Designing a minibinder against a BrnT family toxin

This site on a BrnT family toxin from Gammaproteobacteria posed a mixed chemical problem. Hydrophobic side chains lay beside charged groups and an exposed loop backbone, so a binder had to cover nonpolar surface while replacing the hydrogen bonds that polar groups made with water.

Target sequence: MKVEYDESKNQRNIEARGLPFTLVDRFDFDGALEVEQLVKGERRYFALGHIEGRLHVLVYTLRGDAVRVTSLRKANKREVRKYGAFCES

Starting binder, 85 residues: NVEGIETEEEAEEAEEEFIEEFEEIKKEYPKISRALLLMFKRGMRRQMRKIKKAKTKREKRRVIKRFIRIYKKYERMFKNAVKDQ

The predicted pose of the binder on its target:
Amino acid sequence: MKVEYDESKNQRNIEARGLPFTLVDRFDFDGALEVEQLVKGERRYFALGHIEGRLHVLVYTLRGDAVRVTSLRKANKREVRKYGAFCES
Amino acid sequence: NVEGIETEEEAEEAEEEFIEEFEEIKKEYPKISRALLLMFKRGMRRQMRKIKKAKTKREKRRVIKRFIRIYKKYERMFKNAVKDQ
């Protein structure tokens, strides 16, 4: 499985958040709470899951044999609570 | 129906069935992303290792329930990908 992204977006995310998109290699997809939305004919996935013990929001699409990363950030307090409720259900 | 899975052998069979179905449908709809299958395979491999390591019947049931939940997540993603065709 390959990882793709717009390099300009990656650089902006590093500058603003300290989170290179290559961190997706460490994202816990198994444990993630995911929702999806069809946007202009393409499925977009919003995944709330852990990287190295910290909850993150990953936005991605699937293209060919690659995960294309659109966005990556740390989860806020409301999202942490939402994830906790998901795990208890 | 994967909700009835109770054993390691049944879990393994379900995984193989998903892979076979994916490959058959991809022949018909070549644009479906193979990344989905790769994510599924990686996830199921991790869960299968946990099933094999479980020491008690209770622990094994718990890990199998997690396997089923993750399997159903990828099954939903796959069904939606097919529907998008």

At the start, the binder's second helix met the target's Gly64 loop, Phe29 and Asp30, while its third helix ran past target Glu34, Tyr45 and Arg43. All structures and binding effects here were predicted, and experiments might show otherwise. Each candidate was made from the best design so far, called the template, and compared with it.

1. The first candidate combined S33D and R42K. Binder Ser33, in a loop, lay against target Leu62 and hydrogen-bonded to the Gly64 backbone, while Arg42 in helix 2 grazed target Met1. Computed binding went down sharply, and no reliable bound arrangement emerged. Placing a charge beside the target's loop may have been costly, but the two mutations were not separated.

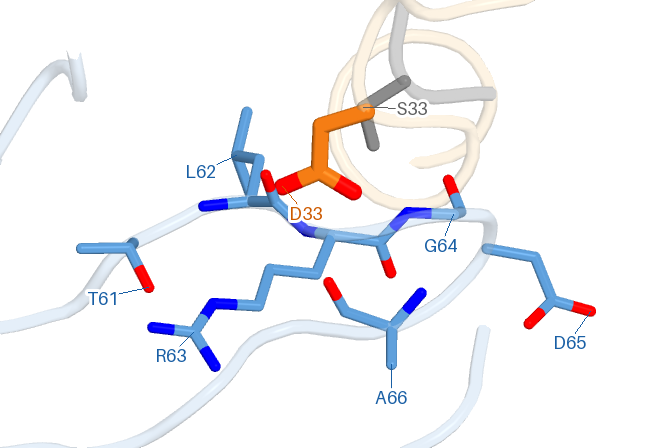
S33D, with the variant overlaid on the earlier pose, showing the old side chain in gray, the new in orange, and target Thr61, Leu62, Arg63, Gly64, Asp65 and Ala66 in blue. In every panel, a dashed line is a polar contact in that particular model; only those that persist from model to model count as bonds in the text.

2. R42S shortened the same binder arginine at the edge of target Met1. This candidate was a better predicted binder and became the template. Ser42 made no lasting target contact, so any benefit presumably came from removing a long, charged side chain that lacked a good partner.

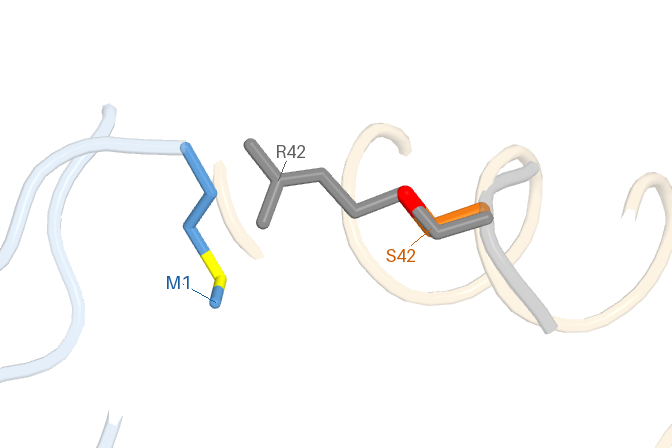
R42S beside target Met1.

3. E10D trimmed a helix 1 glutamate that had no stable contact with the target. The candidate underperformed badly in silico. Asp10 made none either, and the contacts did not explain the result.

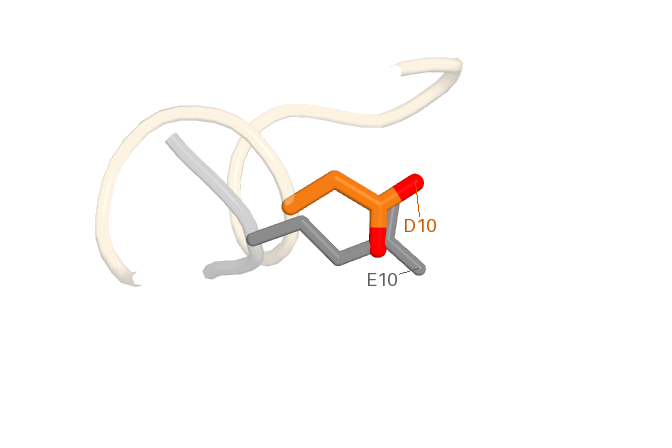
E10D, with no target residue near enough to draw.

4. K73M and D84Y both altered helix 3. Binder Lys73 had formed a salt bridge with target Glu34 and a hydrogen bond to the Phe29 backbone, and binder Asp84 had paired with target Arg43. By the model, the candidate was far less likely to bind, and it could not be placed with confidence. Losing both charge pairs was a plausible cause, though each mutation's share was unknown.

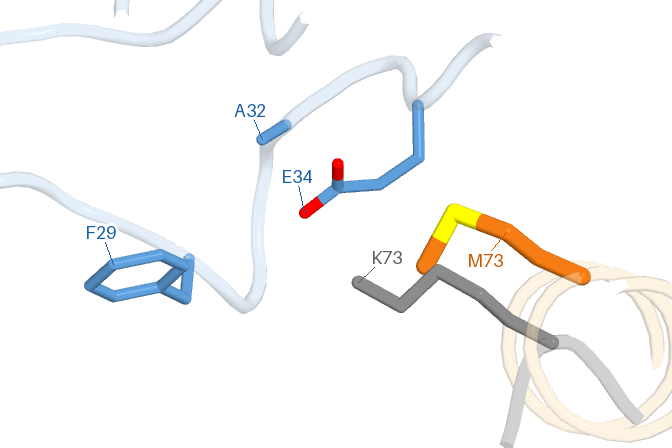
K73M with target Phe29, Ala32 and Glu34.

5. R46K exchanged one positive side chain for another in helix 2, where Arg46 formed a salt bridge with target Asp30. The mutation was expected to reduce affinity. Lys46 kept the bridge, but binder Gln47 lost its hydrogen bond to Asp30, and binder Lys73 no longer rested against target Glu34. Arginine's broad guanidinium group may have supported a geometry that charge alone could not.

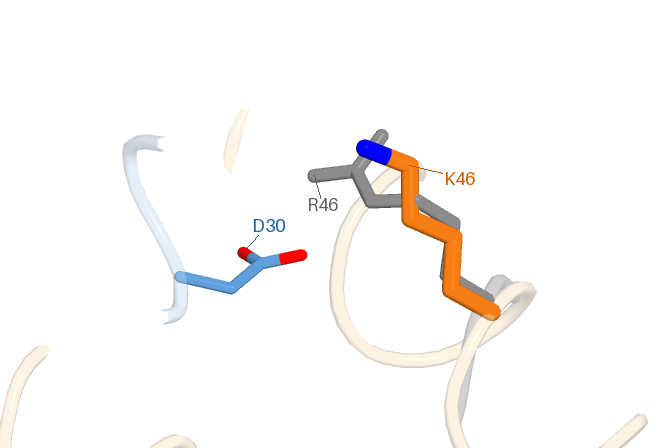
R46K beside target Asp30.

6. M77K put a charge in helix 3, where methionine had leaned on target Tyr45. Computed binding went up, and the mutation was carried forward. Lys77 still touched Tyr45 and added a salt bridge to target Glu34 and a hydrogen bond to Tyr60, although binder Asp84 packed less closely with target Arg43. Lysine probably suited this spot because its hydrocarbon stem replaced methionine while its amine reached polar partners.

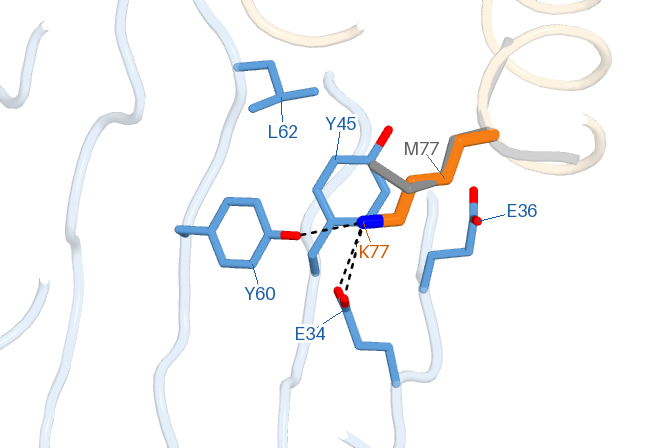
M77K among target Glu34, Glu36, Tyr45, Tyr60 and Leu62.

7. Q47Y replaced the helix 2 glutamine that hydrogen-bonded to target Asp30. The result was a poorer predicted binder. Tyr47 lay against Asp30 without that bond, suggesting that covering the carboxylate with a ring was a poor substitute for donating a hydrogen bond to it.

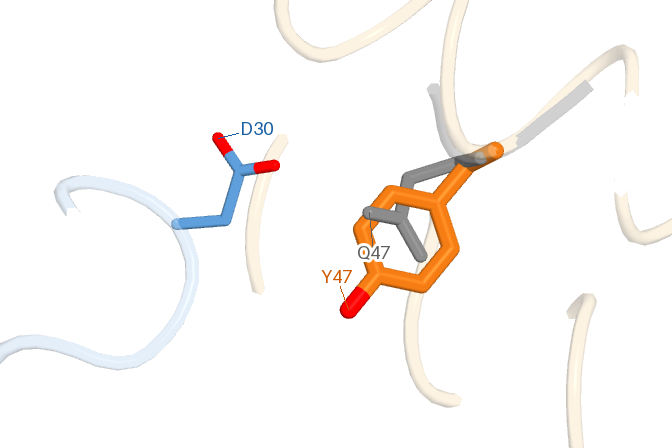
Q47Y beside target Asp30.

8. R66S removed a helix 3 arginine that only brushed target Asp28, Asp30 and Gly31. Computed binding was essentially unchanged, and the template was kept. Ser66 had no persistent target contact, while binder Leu38 reached target Asp65 and binder Arg69 bonded to the Asp30 backbone. The original arginine apparently contributed little.

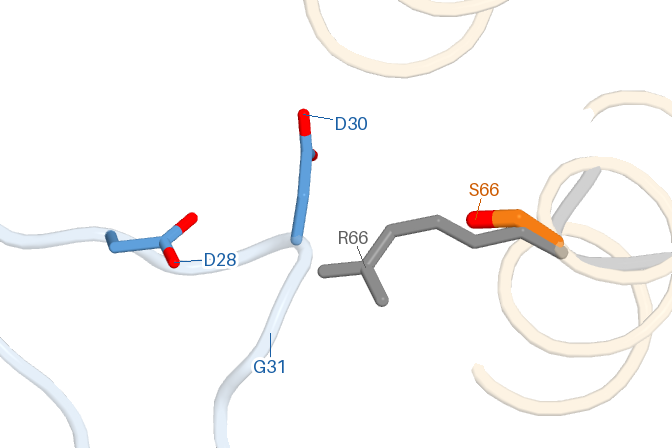
R66S with target Asp28, Asp30 and Gly31.

9. R46L put a hydrophobic residue in place of the binder arginine paired with target Asp30. It was expected to reduce affinity greatly. Leu46 did not engage the target. Binder Met39 also lost contact with target Tyr60, and binder Lys73 lost its bridge to Glu34, so the Arg46 charge pair may have helped to position both helices.

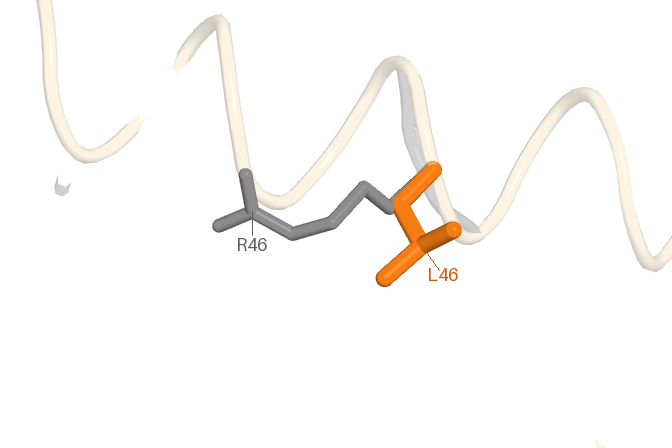
R46L, with the old binder overlaid on the new pose and no target residue near enough to draw.

10. M39W enlarged a helix 2 residue nestled among target Met1, Phe29, Tyr60 and Val67. The candidate was a much poorer predicted binder. Trp39 retained those neighbours and added Leu62, but binder Ser33 lost Leu62, and binder Arg34 and Ala35 lost their backbone hydrogen bonds to target Gly64. The bulky indole probably pushed the binder away from that loop.

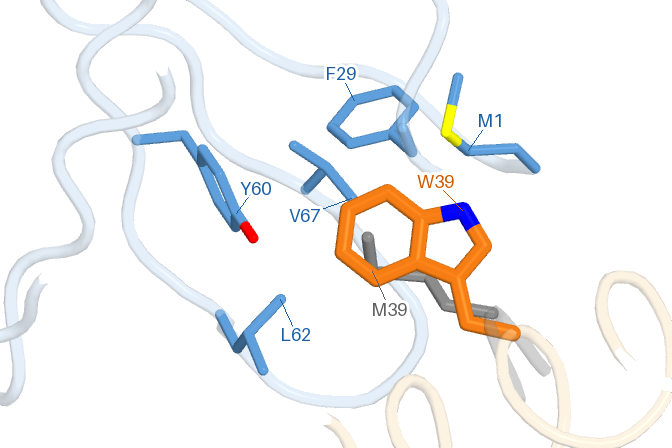
M39W among target Met1, Phe29, Tyr60, Leu62 and Val67.

11. A35N changed an alanine near the start of helix 2 that fitted against target Leu62, Asp65 and Ala66 and shared a backbone hydrogen bond with Gly64. Computed binding fell steeply. Asn35 kept only the Asp65 contact, and binder Met39 parted from target Met1 and Tyr60. The space seemed too tight for a larger, polar side chain.

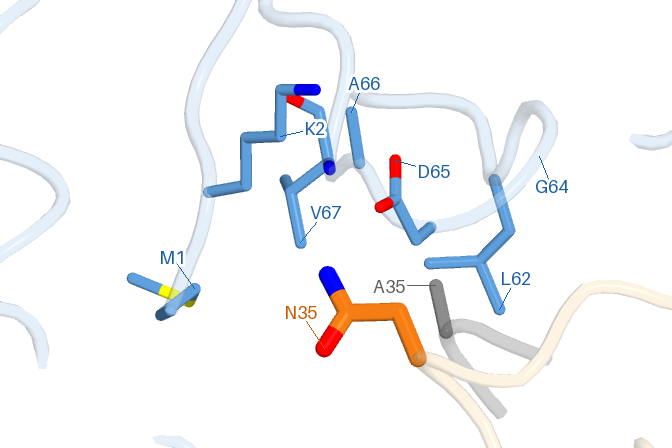
A35N with target Met1, Lys2, Leu62, Gly64, Asp65, Ala66 and Val67.

12. L38Y was paired with K77L. Binder Leu38 had touched target Met1, and binder Lys77 had engaged target Glu34, Tyr45 and Tyr60. The pair underperformed by a wide margin in silico. Tyr38 found no regular partner, and Leu77 lay against target Glu36 and Tyr45 without lysine's polar bonds. Those losses likely outweighed new bonds from binder Arg76 to target Glu34 and Glu36, though neither mutation was tested alone.

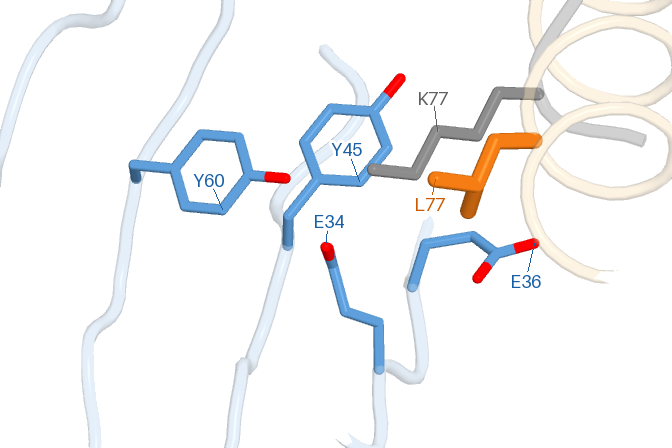
K77L with target Glu34, Glu36, Tyr45 and Tyr60.

13. K73Y and N80Y introduced aromatic rings into helix 3. Lys73 had bonded to target Glu34 and the Phe29 backbone, while Asn80 had hydrogen-bonded to target Glu36 and touched Arg43. The model made this candidate much less likely to bind. Tyr73 hydrogen-bonded to Glu34 but lacked the salt bridge and backbone bond, and Tyr80 merely rested on Glu36 and Arg43. Either loss of polar bonding could have mattered, despite a new bridge from binder Arg76 to Glu36.

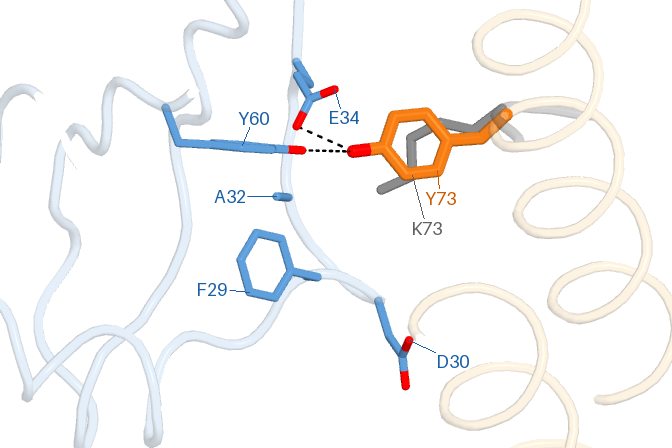
K73Y with target Phe29, Asp30, Ala32, Glu34 and Tyr60.

14. R46Y substituted tyrosine for the binder arginine that bridged to target Asp30. Computed binding dropped far below the template's. Tyr46 scarcely reached Asp30, and binder Gln47 lost its bond there. Binder Lys73 left target Glu34 for the Asp30 backbone. Together with the lysine and leucine variants, this suggested that position 46 needed both arginine's charge and its shape.

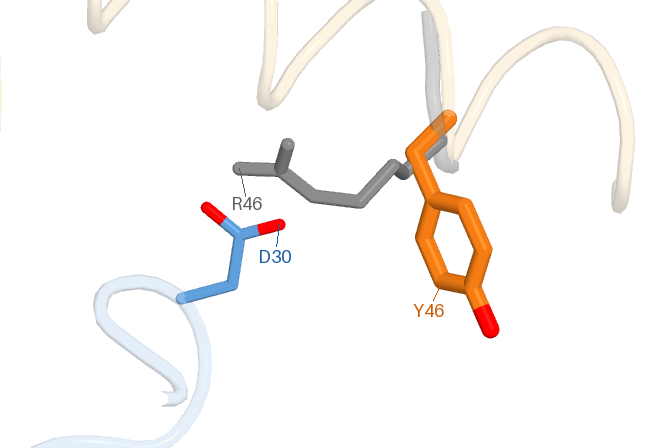
R46Y beside target Asp30.

15. Y74I replaced a helix 3 tyrosine in marginal contact with target Phe29. The candidate underperformed in silico. Ile74 had no consistent target contact, and binder Lys73 lost its salt bridge to target Glu34, although some packing was gained elsewhere. The ring may have helped indirectly, by supporting its neighbour's position.

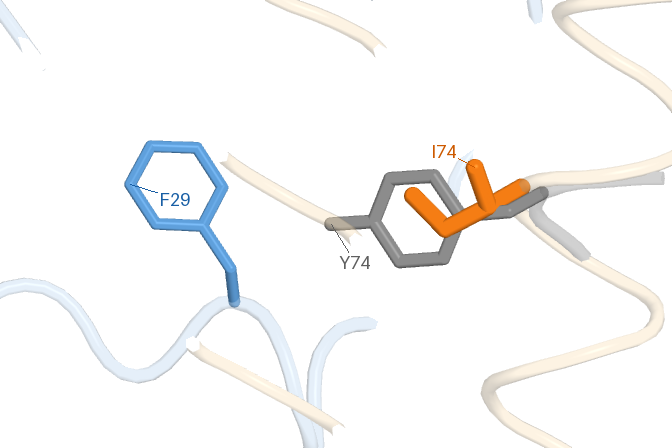
Y74I near target Phe29.

16. L38F and M39Q changed adjacent helix 2 residues. Both had touched target Met1, and Met39 had also met Phe29, Tyr60 and Val67. The combination was expected to reduce affinity. Phe38 lay against target Asp65, while Gln39 traded the hydrophobic packing for a hydrogen bond to Tyr60. An amide may have suited that patch less well, but its effect could not be separated from that of Phe38.

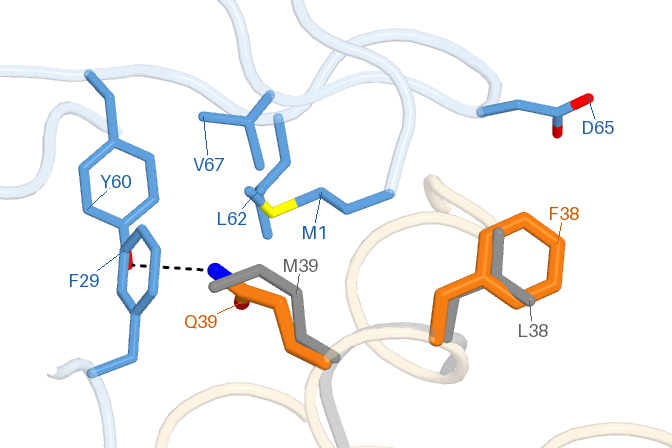
M39Q and L38F with target Met1, Phe29, Tyr60, Leu62, Asp65 and Val67.

17. E16K came with G43S. Glu16 in helix 1 had no settled target contact, and Gly43 in helix 2 just skimmed target Asp30. This candidate outperformed the template in silico and replaced it. Lys16 stayed out of the interface, whereas Ser43 hydrogen-bonded to Asp30. Binder Arg69 gained a bond to the backbone of target Ser89, and binder Met39 lost target Met1. An extra donor for Asp30 was an attractive explanation, but the charge reversal could also have contributed.

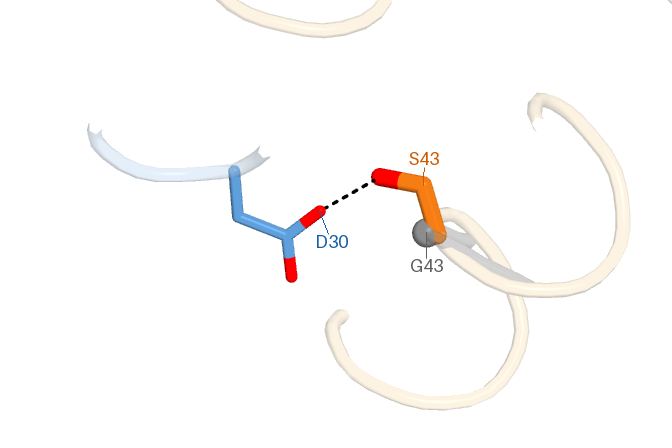
G43S beside target Asp30.

18. N80Y, now alone, replaced the binder asparagine that contacted target Glu36 and Arg43. Computed binding stayed about level, and the mutation was not kept. Tyr80 touched both residues and preserved the Glu36 hydrogen bond. Binder Arg76 gained a bridge to Glu36, while binder Met39 and Arg69 lost target Tyr60 and Ser89, respectively. This tolerance pointed to K73Y as the main liability in candidate 13, although the templates differed.

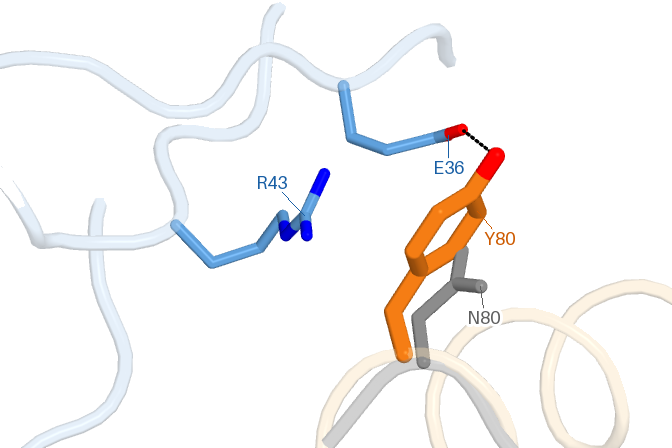
N80Y with target Glu36 and Arg43.

The best design was candidate 17, carrying E16K, R42S, G43S and M77K. It was a far better predicted binder than the starting design, and its interface was modelled with confidence.

Final sequence: NVEGIETEEEAEEAEKEFIEEFEEIKKEYPKISRALLLMFKSSMRRQMRKIKKAKTKREKRRVIKRFIRIYKKYERKFKNAVKDQ

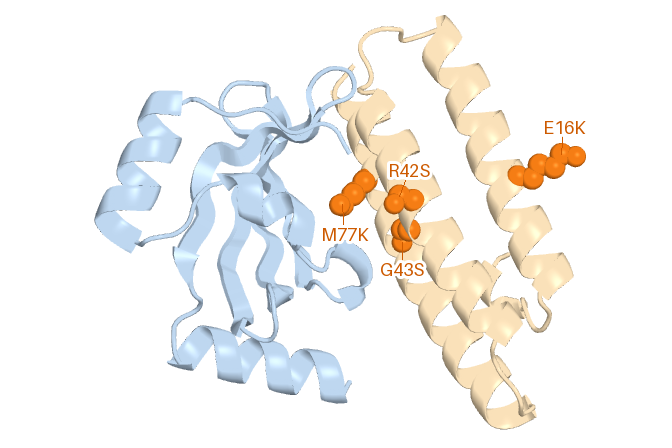
The final complex, with the target in pale blue, the binder in pale orange and side chains that differ from the start as orange spheres.

At the target's Gly64 loop and the adjoining hydrophobic patch, the predictions favored a close fit: a small alanine at binder position 35, backbone hydrogen bonds from positions 34 and 35, and a flexible methionine at 39 against target Phe29, Tyr60 and Val67. Larger residues at 35 or 39 were disfavored, as was Asp33 in a paired change. At the peripheral position 42, serine was preferred to arginine.

Around the target's acids, they favored positive charges and hydrogen-bond donors. Binder Arg46, Gln47 and Ser43 surrounded target Asp30, while binder Lys73 and Lys77 paired with target Glu34. Aromatic or hydrophobic replacements at 46, 47, 73 and 77 were best avoided, although at 73 that evidence came only from double mutants. Tyrosine was preferred to isoleucine at 74, whereas binder positions 66 and 80 tolerated the single changes tried.